# Antibody Fv substitutions against an AlpA family transcriptional regulator

Target, an AlpA family transcriptional regulator from Sutterellaceae: MLKEKMMSNERISGVQAVRLIPAKTVARILNINVRTVWKFMQNKPNFPQPLKRFPRYTRWNEADILNWRDTPQI

Starting Fv, numbered sequentially along each chain: VH: EVQLVESGGGLVQPGGSLRLSCAASGFTVSSYYMSWVRQAPGKGLEWVSLISKGTDETYYADSVKGRFTISRDNSKNTLYLQMNSLRAEDTAVYYCARDRDERDPSSREVWGQGTLVTVSS VL: DIQMTQSPSSLSASVGDRVTITCQASQDISDDLNWYQQKPGKAPKLLIYDADSLETGVPSRFSGSGSGTDFTFTISSLQPEDIATYYCQQSRSVSWTFGQGTKVEIK

This is the structural model for those sequences.
């Protein structure tokens, strides 16, 4: 369990080839407006943060978005 | 109207220098990622350089690194490419390009008309 | 560098035909793939970004699909004004790389 969680985090940190998605695809997955994706990134606690290694384009790990979607929120 | 107009191209001998300009209108240059892209006669497209919005971080293709410098002058709303130690393989049409603003769905990528640089003896 | 290989290098089709161009990346680039149109003597024009998103003002007969390493660009019904060279381009890295281009002509 702990090892599997660490492996998931390593994939997030770019150890593995993972699908990286733009805000439009994040919005589609979460069934929200693209404008809301940008608001969530800035203001919503625990919202998945984009990867920092892409200077001109904002990309999220798809797995992080799917996990956040499927985790109960308050 | 959003426009980019390149200038400064011409004929230069190997080892020479040239400064290209890209005058922008209809938007603020510092608010967008800006690139230079070149195309040798009859060949495909080759990215040359990028300057970031806000922070002015610069990036270069390996083929030009150390010889070319991208910069911008916000007071003139103009992007520059200083080209030193020019070689025959630098012969190309040089385009400047503005990226889309990914946070503005109405924005679009914009290119200039290009300016020809010929490096020949 | 991420290498982009287009197929075919050129094609000839009739007005109204469906045209398909493929692009293969040398490594996984997720959806970070753009398609450009370039007419002789003109600057490139972005048509499709992020694999499948249509740029503002681009006719709906143009479309893109794919993810990872294999991508497809389609013109659903070729028009006379679509005669051009088409390029794929990866945007995964700062150092953009372009395919070699596909020249599209009318029979």
């Amino acid at each position: 369990m702990l090892k599997e969680k660490m492996m998931s985090n390593e994939r997030i940190s770019g150890v593995q080839a993972v699908r990286l998605i733009p805000a439009k695809t994040v919005a589609r997955i979460l069934n929200i407006n693209v404008r809301t994706v940008w608001k969530f990134m800035q203001n919503k606690p625990n919202f998945p943060q984009p990867l920092k290694r892409f200077p001109r384009y904002t990309r999220w790990n798809e797995a992080d978005i799917l996990n956040w979607r499927d985790t109960p929120q308050i | 109207e959003v426009q980019l107009v390149e200038s400064g191209g011409g004929l230069v001998q190997p080892g020479g220098s040239l400064r290209l300009s890209c005058a922008a209108s209809g938007f603020t240059v510092s608010s967008y990622y800006m690139s230079w892209v070149r195309q040798a006669p009859g060949k495909g497209l080759e990215w040359v350089s990028l300057i970031s919005k806000g922070t002015d971080e610069t990036y270069y293709a390996d083929s030009v690194k150390g010889r070319f410098t991208i910069s911008r002058d916000n007071s003139k709303n103009t992007l520059y490419l200083q080209m030193n130690s020019l070689r025959a393989e630098d012969t190309a049409v040089y385009y400047c390009a503005r990226d889309r603003d990914e946070r503005d769905p109405s924005s679009r990528e914009v290119w200039g008309q290009g300016t020809l640089v010929t490096v020949s003896s | 560098d991420i290498q982009m290989t287009q197929s075919p290098s050129s094609l000839s089709a009739s007005v109204g035909d469906r045209v398909t161009i493929t692009c293969q990346a040398s490594q996984d680039i997720s959806d970070d793939l753009n398609w450009y149109q370039q007419k002789p003597g003109k600057a490139p024009k972005l048509l499709i970004y992020d694999a499948d998103s249509l740029e503002t003002g681009v006719p709906s007969r143009f479309s893109g699909s794919g993810s990872g390493t294999d991508f497809t660009f389609t013109i659903s019904s070729l028009q006379p004004e679509d005669i051009a060279t088409y390029y794929c381009q990866q945007s995964r890295s700062v150092s953009w790389t372009f395919g070699q281009g596909t020249k599209v002509e009318i029979k």

All structures and binding effects described here were computed, and none was measured in a laboratory.

## The VH loops around target R56

VH D99->K was predicted to be deleterious. The aspartate had formed a salt bridge with target R56, whereas lysine only lay against it. Putting a positive charge beside an arginine was the likely cost, and the starting design remained the parent.

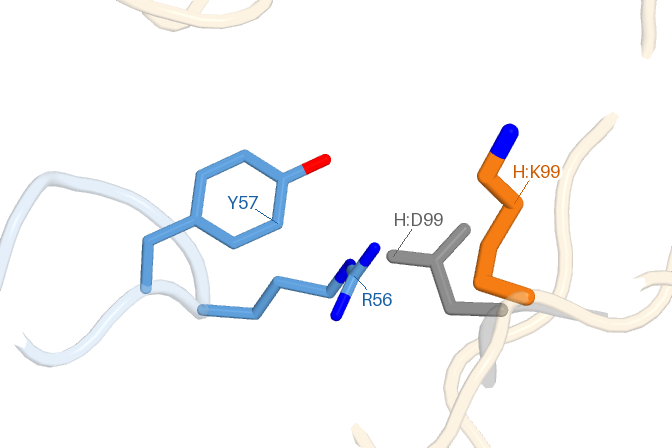
VH D99->K near target R56 and Y57, with the old side chain in gray, the new one in orange and target residues in blue. Each close-up shows one of several predicted models, with close polar atoms joined by dashes; a bond that most other predictions lack is treated as absent in the text.

VH D99->S + VH E102->D + VL D50->S came out far behind in the prediction. In the parent, these acids had held target R56, W38/T58 and P22/R59, respectively. The mutant could not be placed reliably on the target, so its contacts were unknown, though removing salt-bridge partners for both arginines was a plausible cause.

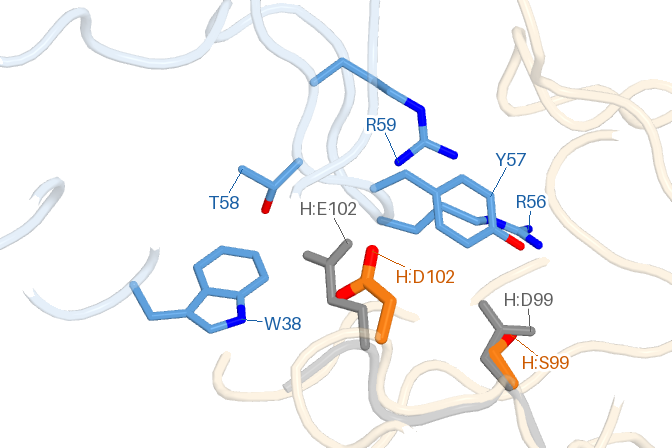
VH D99->S and VH E102->D, overlaid on the parent's pose, near target W38, R56, T58 and R59.

For VH Y33->W, the predicted effect was positive. Tryptophan gave up the tyrosine's hydrogen bond to the target P55 backbone but still rested against P55 and R56, where its broader ring may have fitted better. Elsewhere, VH S35 gained a hydrogen bond to target R56 and VL D52 a salt bridge to target R28, while VL S53 and V94 lost contacts. This mutant became the parent.

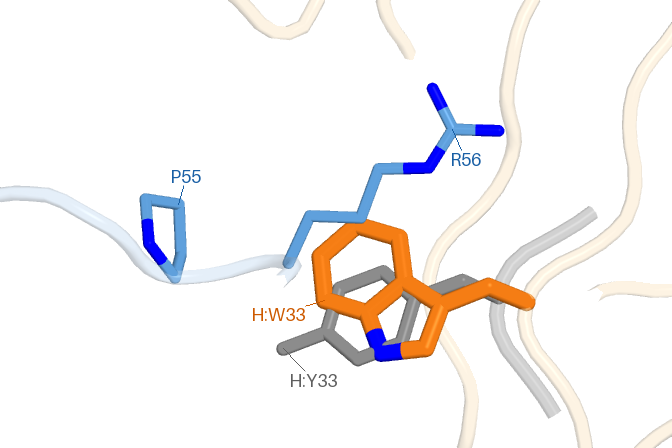
VH Y33->W beside target P55 and R56.

## The acidic residues facing target R59, T58 and R28

VL D28->E + VL D32->T + VL R92->K was predicted to be strongly deleterious. Threonine only grazed target F54 and R59, where aspartate had made a salt bridge to R59. Lysine kept the arginine's contact with target F54 but not L20, and VL position 28 lost a marginal touch on target A17. The missing salt bridge was a reasonable suspect, though not separable here.

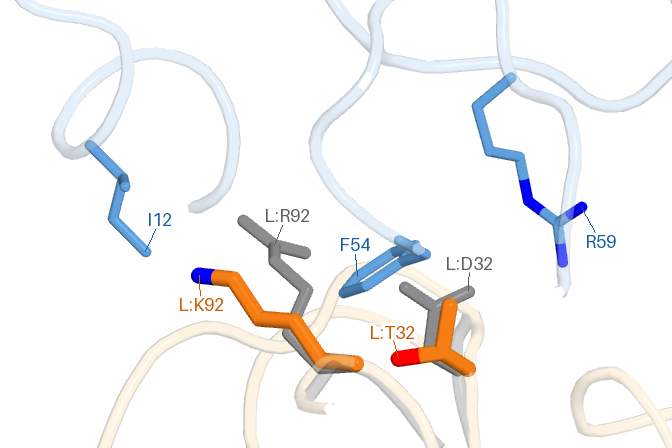
VL R92->K and VL D32->T near target F54 and R59, with the parent overlaid on the mutant's pose.

VH E102->D + VL D52->E + VL R92->K also fell far behind in the prediction. The shorter VH D102 still reached target W38 and the T58 backbone, but lost its other contacts with T58. VL E52 preserved the salt bridge to target R28, while VL K92 left target L20 and hardly met F54. Every charge was conserved, suggesting that side-chain reach and shape mattered too.

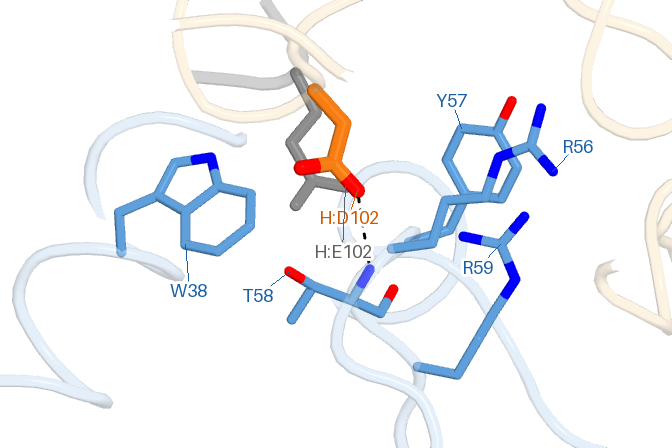
VH E102->D near target W38, T58 and R59.

The predicted effect of VL D32->L was negative. Leucine lay against target R59 but could not replace the aspartate's salt bridge, and VH D99 lost a hydrogen bond to target Y57. This single substitution suggested that R59 needed a charge partner more than a hydrophobic neighbor.

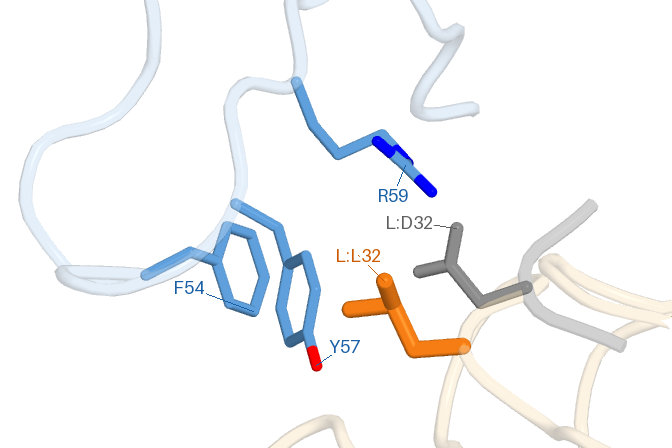
VL D32->L near target F54, Y57 and R59.

With VH E102->L + VL S30->L + VL D32->E, the predicted effect was strongly negative. No dependable binding geometry emerged. Leucine's side chain could not reproduce the hydrogen bonds from VH E102 to target T58 or from VL S30 to the target L20 backbone, and the longer VL E32 may have suited target R59 poorly. These possibilities could not be told apart.

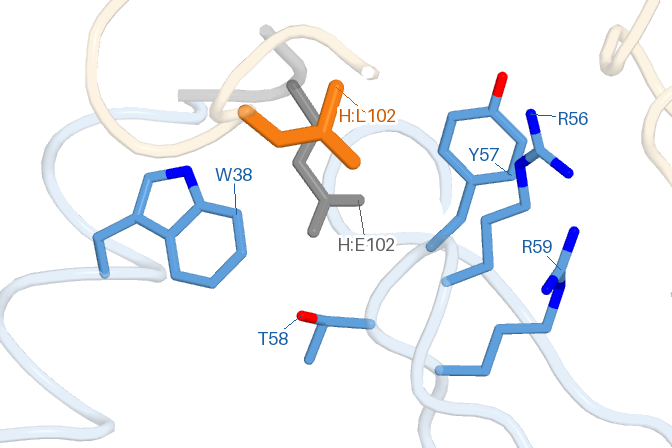
VH E102->L near target W38, T58 and R59.

## VL CDR2 and the target helix at K24 to R28

VL D52->G was predicted to be neutral, and the parent was kept. The salt bridge to target R28 disappeared, and glycine made no lasting contact in its place. Unlike the pairings with target R56 and R59, this one appeared dispensable.

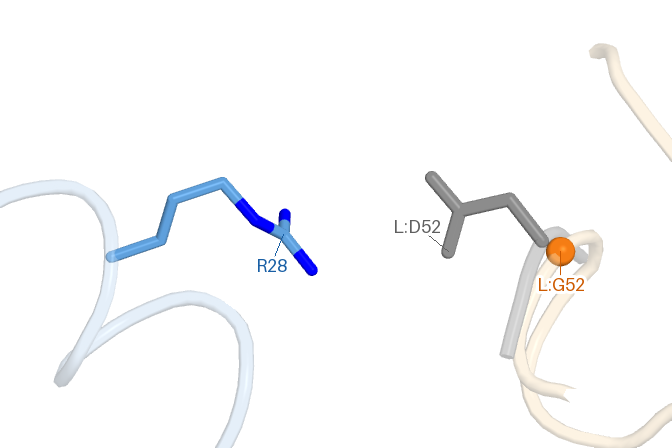
VL D52->G beside target R28.

VL D28->E + VL S53->Y + VL V94->E came out ahead in the prediction. Serine had only brushed target K24 and R28. Tyrosine lay against both and hydrogen-bonded to R28 and to the side chain and backbone of T25, while VL Y49 gained a hydrogen bond to K24. VL E28 stayed peripheral, and VL E94 kept the valine's backbone hydrogen bond to target R56. The tyrosine was the likeliest contributor, but it was not tested alone, and all three substitutions passed into the new parent.

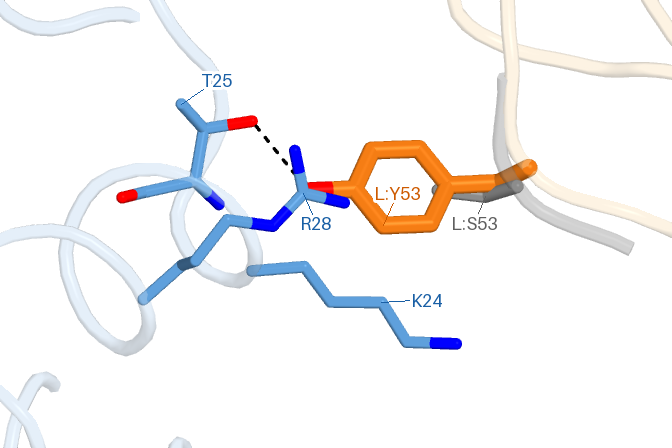
VL S53->Y beside target K24, T25 and R28.

## Contacts across both chains

VH W33->I + VH R103->K + VL Y53->L was predicted to be highly deleterious. The binder shifted, and isoleucine met target Y57 instead of P55 and R56. Leucine retained target K24 but none of the tyrosine's hydrogen bonds, while lysine still touched target W38. Aliphatic side chains seemed poor stand-ins for the two rings.

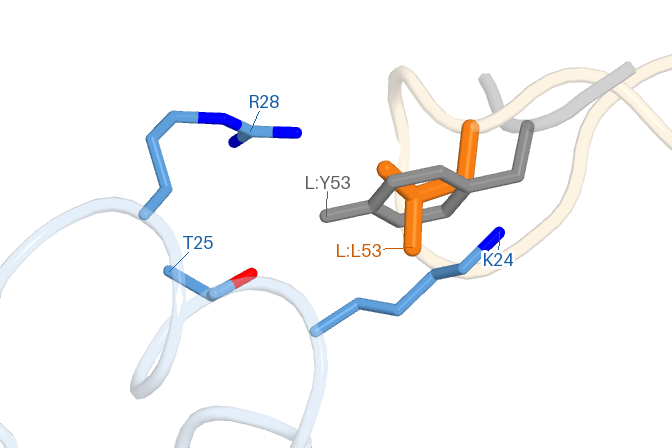
VL Y53->L beside target K24, T25 and R28.

The prediction put VH W33->M + VH R103->L + VL D31->V far behind the parent. Methionine kept target P55 and R56 and added Y57, and leucine kept target W38, but valine gave up the salt bridge to target R19. The pose moved, VH D99 lost its salt bridge to target R56, and VH R100 came close to the similarly charged target K24. Poorer electrostatics may have outweighed the retained packing.

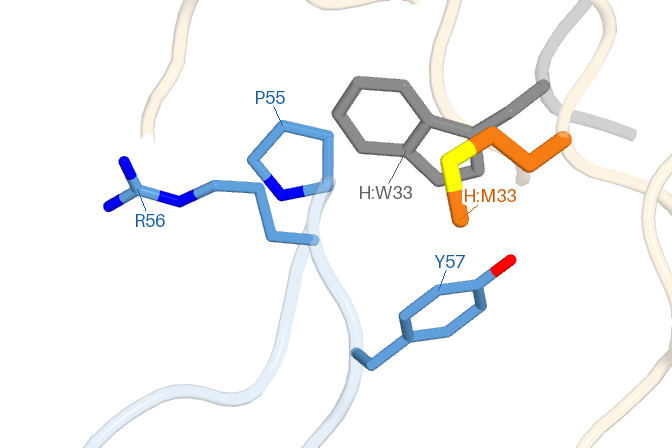
VH W33->M near target P55, R56 and Y57.

VH L50->N + VL S30->D + VL D52->N had a large negative predicted effect. VH N50 traded packing against target R56 for a hydrogen bond, and VH W33 lost target P55. VL D30 still held target L20 but no longer R19. VL N52 let go of target R28, although the earlier glycine result made that a less likely explanation than the lost packing.

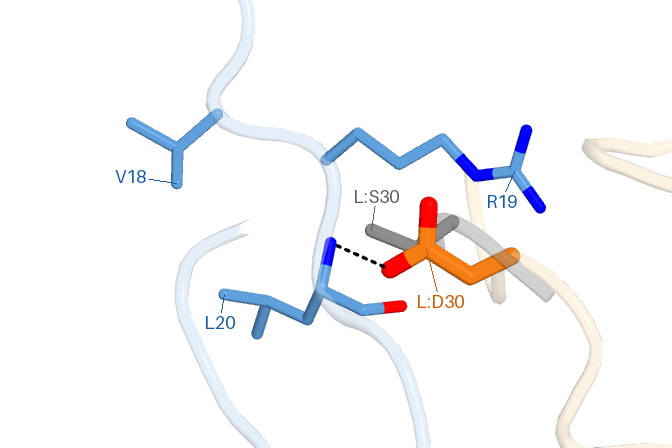
VL S30->D near target V18, R19 and L20.

VH R103->Y + VL E28->D + VL Y53->S came out far behind in the prediction. VH Y103 still met target W38, and VL D28 remained marginal. The restored serine contacted target K24 but lost T25 and R28, and VL Y49 lost its hydrogen bond to K24. This fitted a role for VL Y53, without clearing the other substitutions.

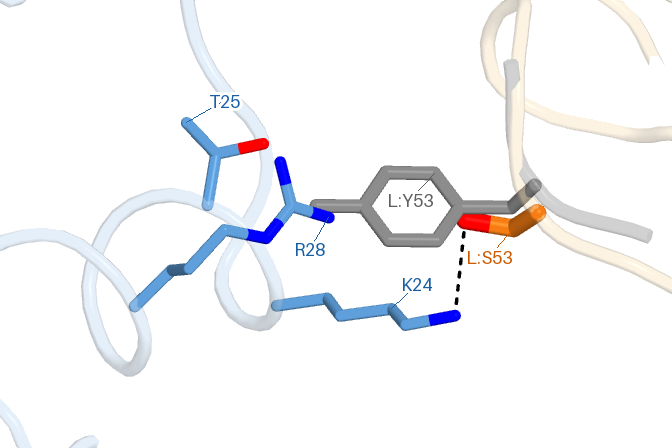
VL Y53->S beside target K24, T25 and R28.

## VL CDR3 and the target loop at F54 to R59

VH L50->W + VL E28->M + VL R92->W was predicted to be severely deleterious. VH W50 stayed against target R56, and VL M28 made no persistent contact. VL W92 left target F54 for L20 and R59, adding a backbone hydrogen bond to R59. Meanwhile VH D99 lost target Y57 and VH E102 lost its packing against target T58, so the bulky rings may have disturbed the fit around this loop.

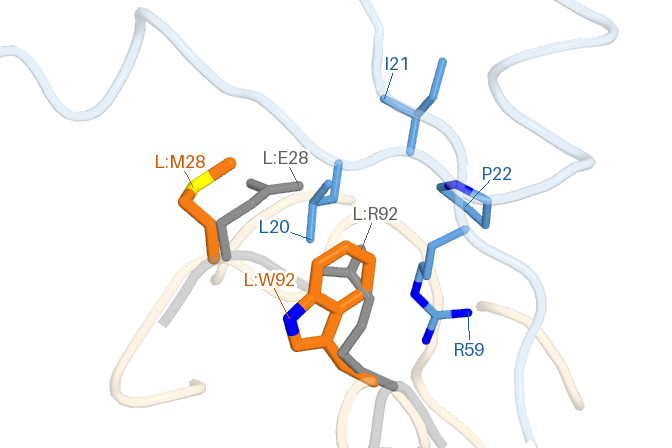
VL R92->W and VL E28->M near target L20, P22 and R59, with the parent overlaid on the mutant's pose.

VL D52->Q + VL S91->L + VL W96->Y was predicted to be beneficial and became the parent. Glutamine replaced the salt bridge to target R28 with a hydrogen bond, while VL L91 and Y96 kept their predecessors' partners, target Y57 and R56. Leucine may have offered Y57 more hydrophobic surface. However, VH D99 lost Y57 and VL E94 lost its backbone bond to R56, so the contacts did not clearly explain the gain.

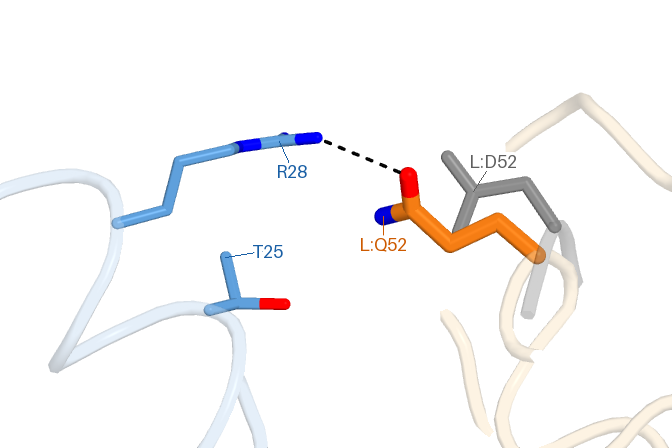
VL D52->Q near target T25 and R28.

VH D99->Q came out behind in the prediction. Glutamine touched and hydrogen-bonded to target R56, but the salt bridge was gone, as was the hydrogen bond from VH S35. A new salt bridge between VH E102 and target R59 did not make up the difference. Together with the lysine mutant, this pointed to a need for negative charge here.

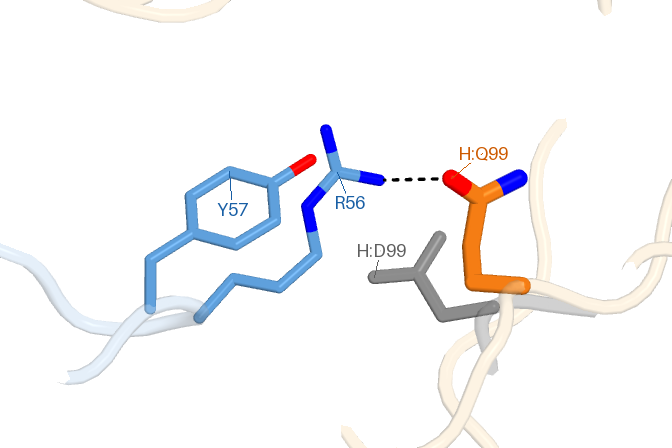
VH D99->Q near target R56 and Y57.

## The interface as a whole

The best design carried VH Y33->W and VL D28->E + D52->Q + S53->Y + S91->L + V94->E + W96->Y. It was predicted to be far better than the start, with a confidently modelled interface.

Final Fv: VH: EVQLVESGGGLVQPGGSLRLSCAASGFTVSSYWMSWVRQAPGKGLEWVSLISKGTDETYYADSVKGRFTISRDNSKNTLYLQMNSLRAEDTAVYYCARDRDERDPSSREVWGQGTLVTVSS VL: DIQMTQSPSSLSASVGDRVTITCQASQEISDDLNWYQQKPGKAPKLLIYDAQYLETGVPSRFSGSGSGTDFTFTISSLQPEDIATYYCQQLRSESYTFGQGTKVEIK

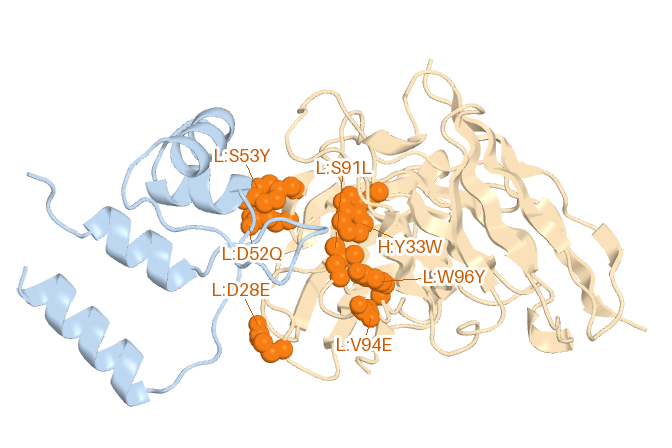
The final complex, with the target in pale blue, the binder in pale orange and side chains that differ from the start as orange spheres.

The predictions favored acidic partners for the target's central arginines: VH D99 for R56 and VL D32 for R59, which also paired with VL D50. Around target P55 and R56, they favored tryptophan at VH 33, with VH S35, VH L50 and VL Y96 completing the surroundings of R56. Single substitutions backed the choices at VH 33, VH 99 and VL 32.

Evidence elsewhere came from combined mutants. It favored VH E102 reaching target T58, VH R103 against target W38, VL S30 and D31 at target L20 and R19, and VL R92 and L91 against target F54 and Y57. The target's K24/T25 patch appeared to suit a ring that could also hydrogen-bond, as VL Y53 did, while target R28 did not need an acid at VL 52.

The predictions argued against removing the charge at VH 99 or VL 32 and, less directly, against shortening VH E102, replacing the rings at VH 33 and VL 53, or putting tryptophans at VH 50 and VL 92 together.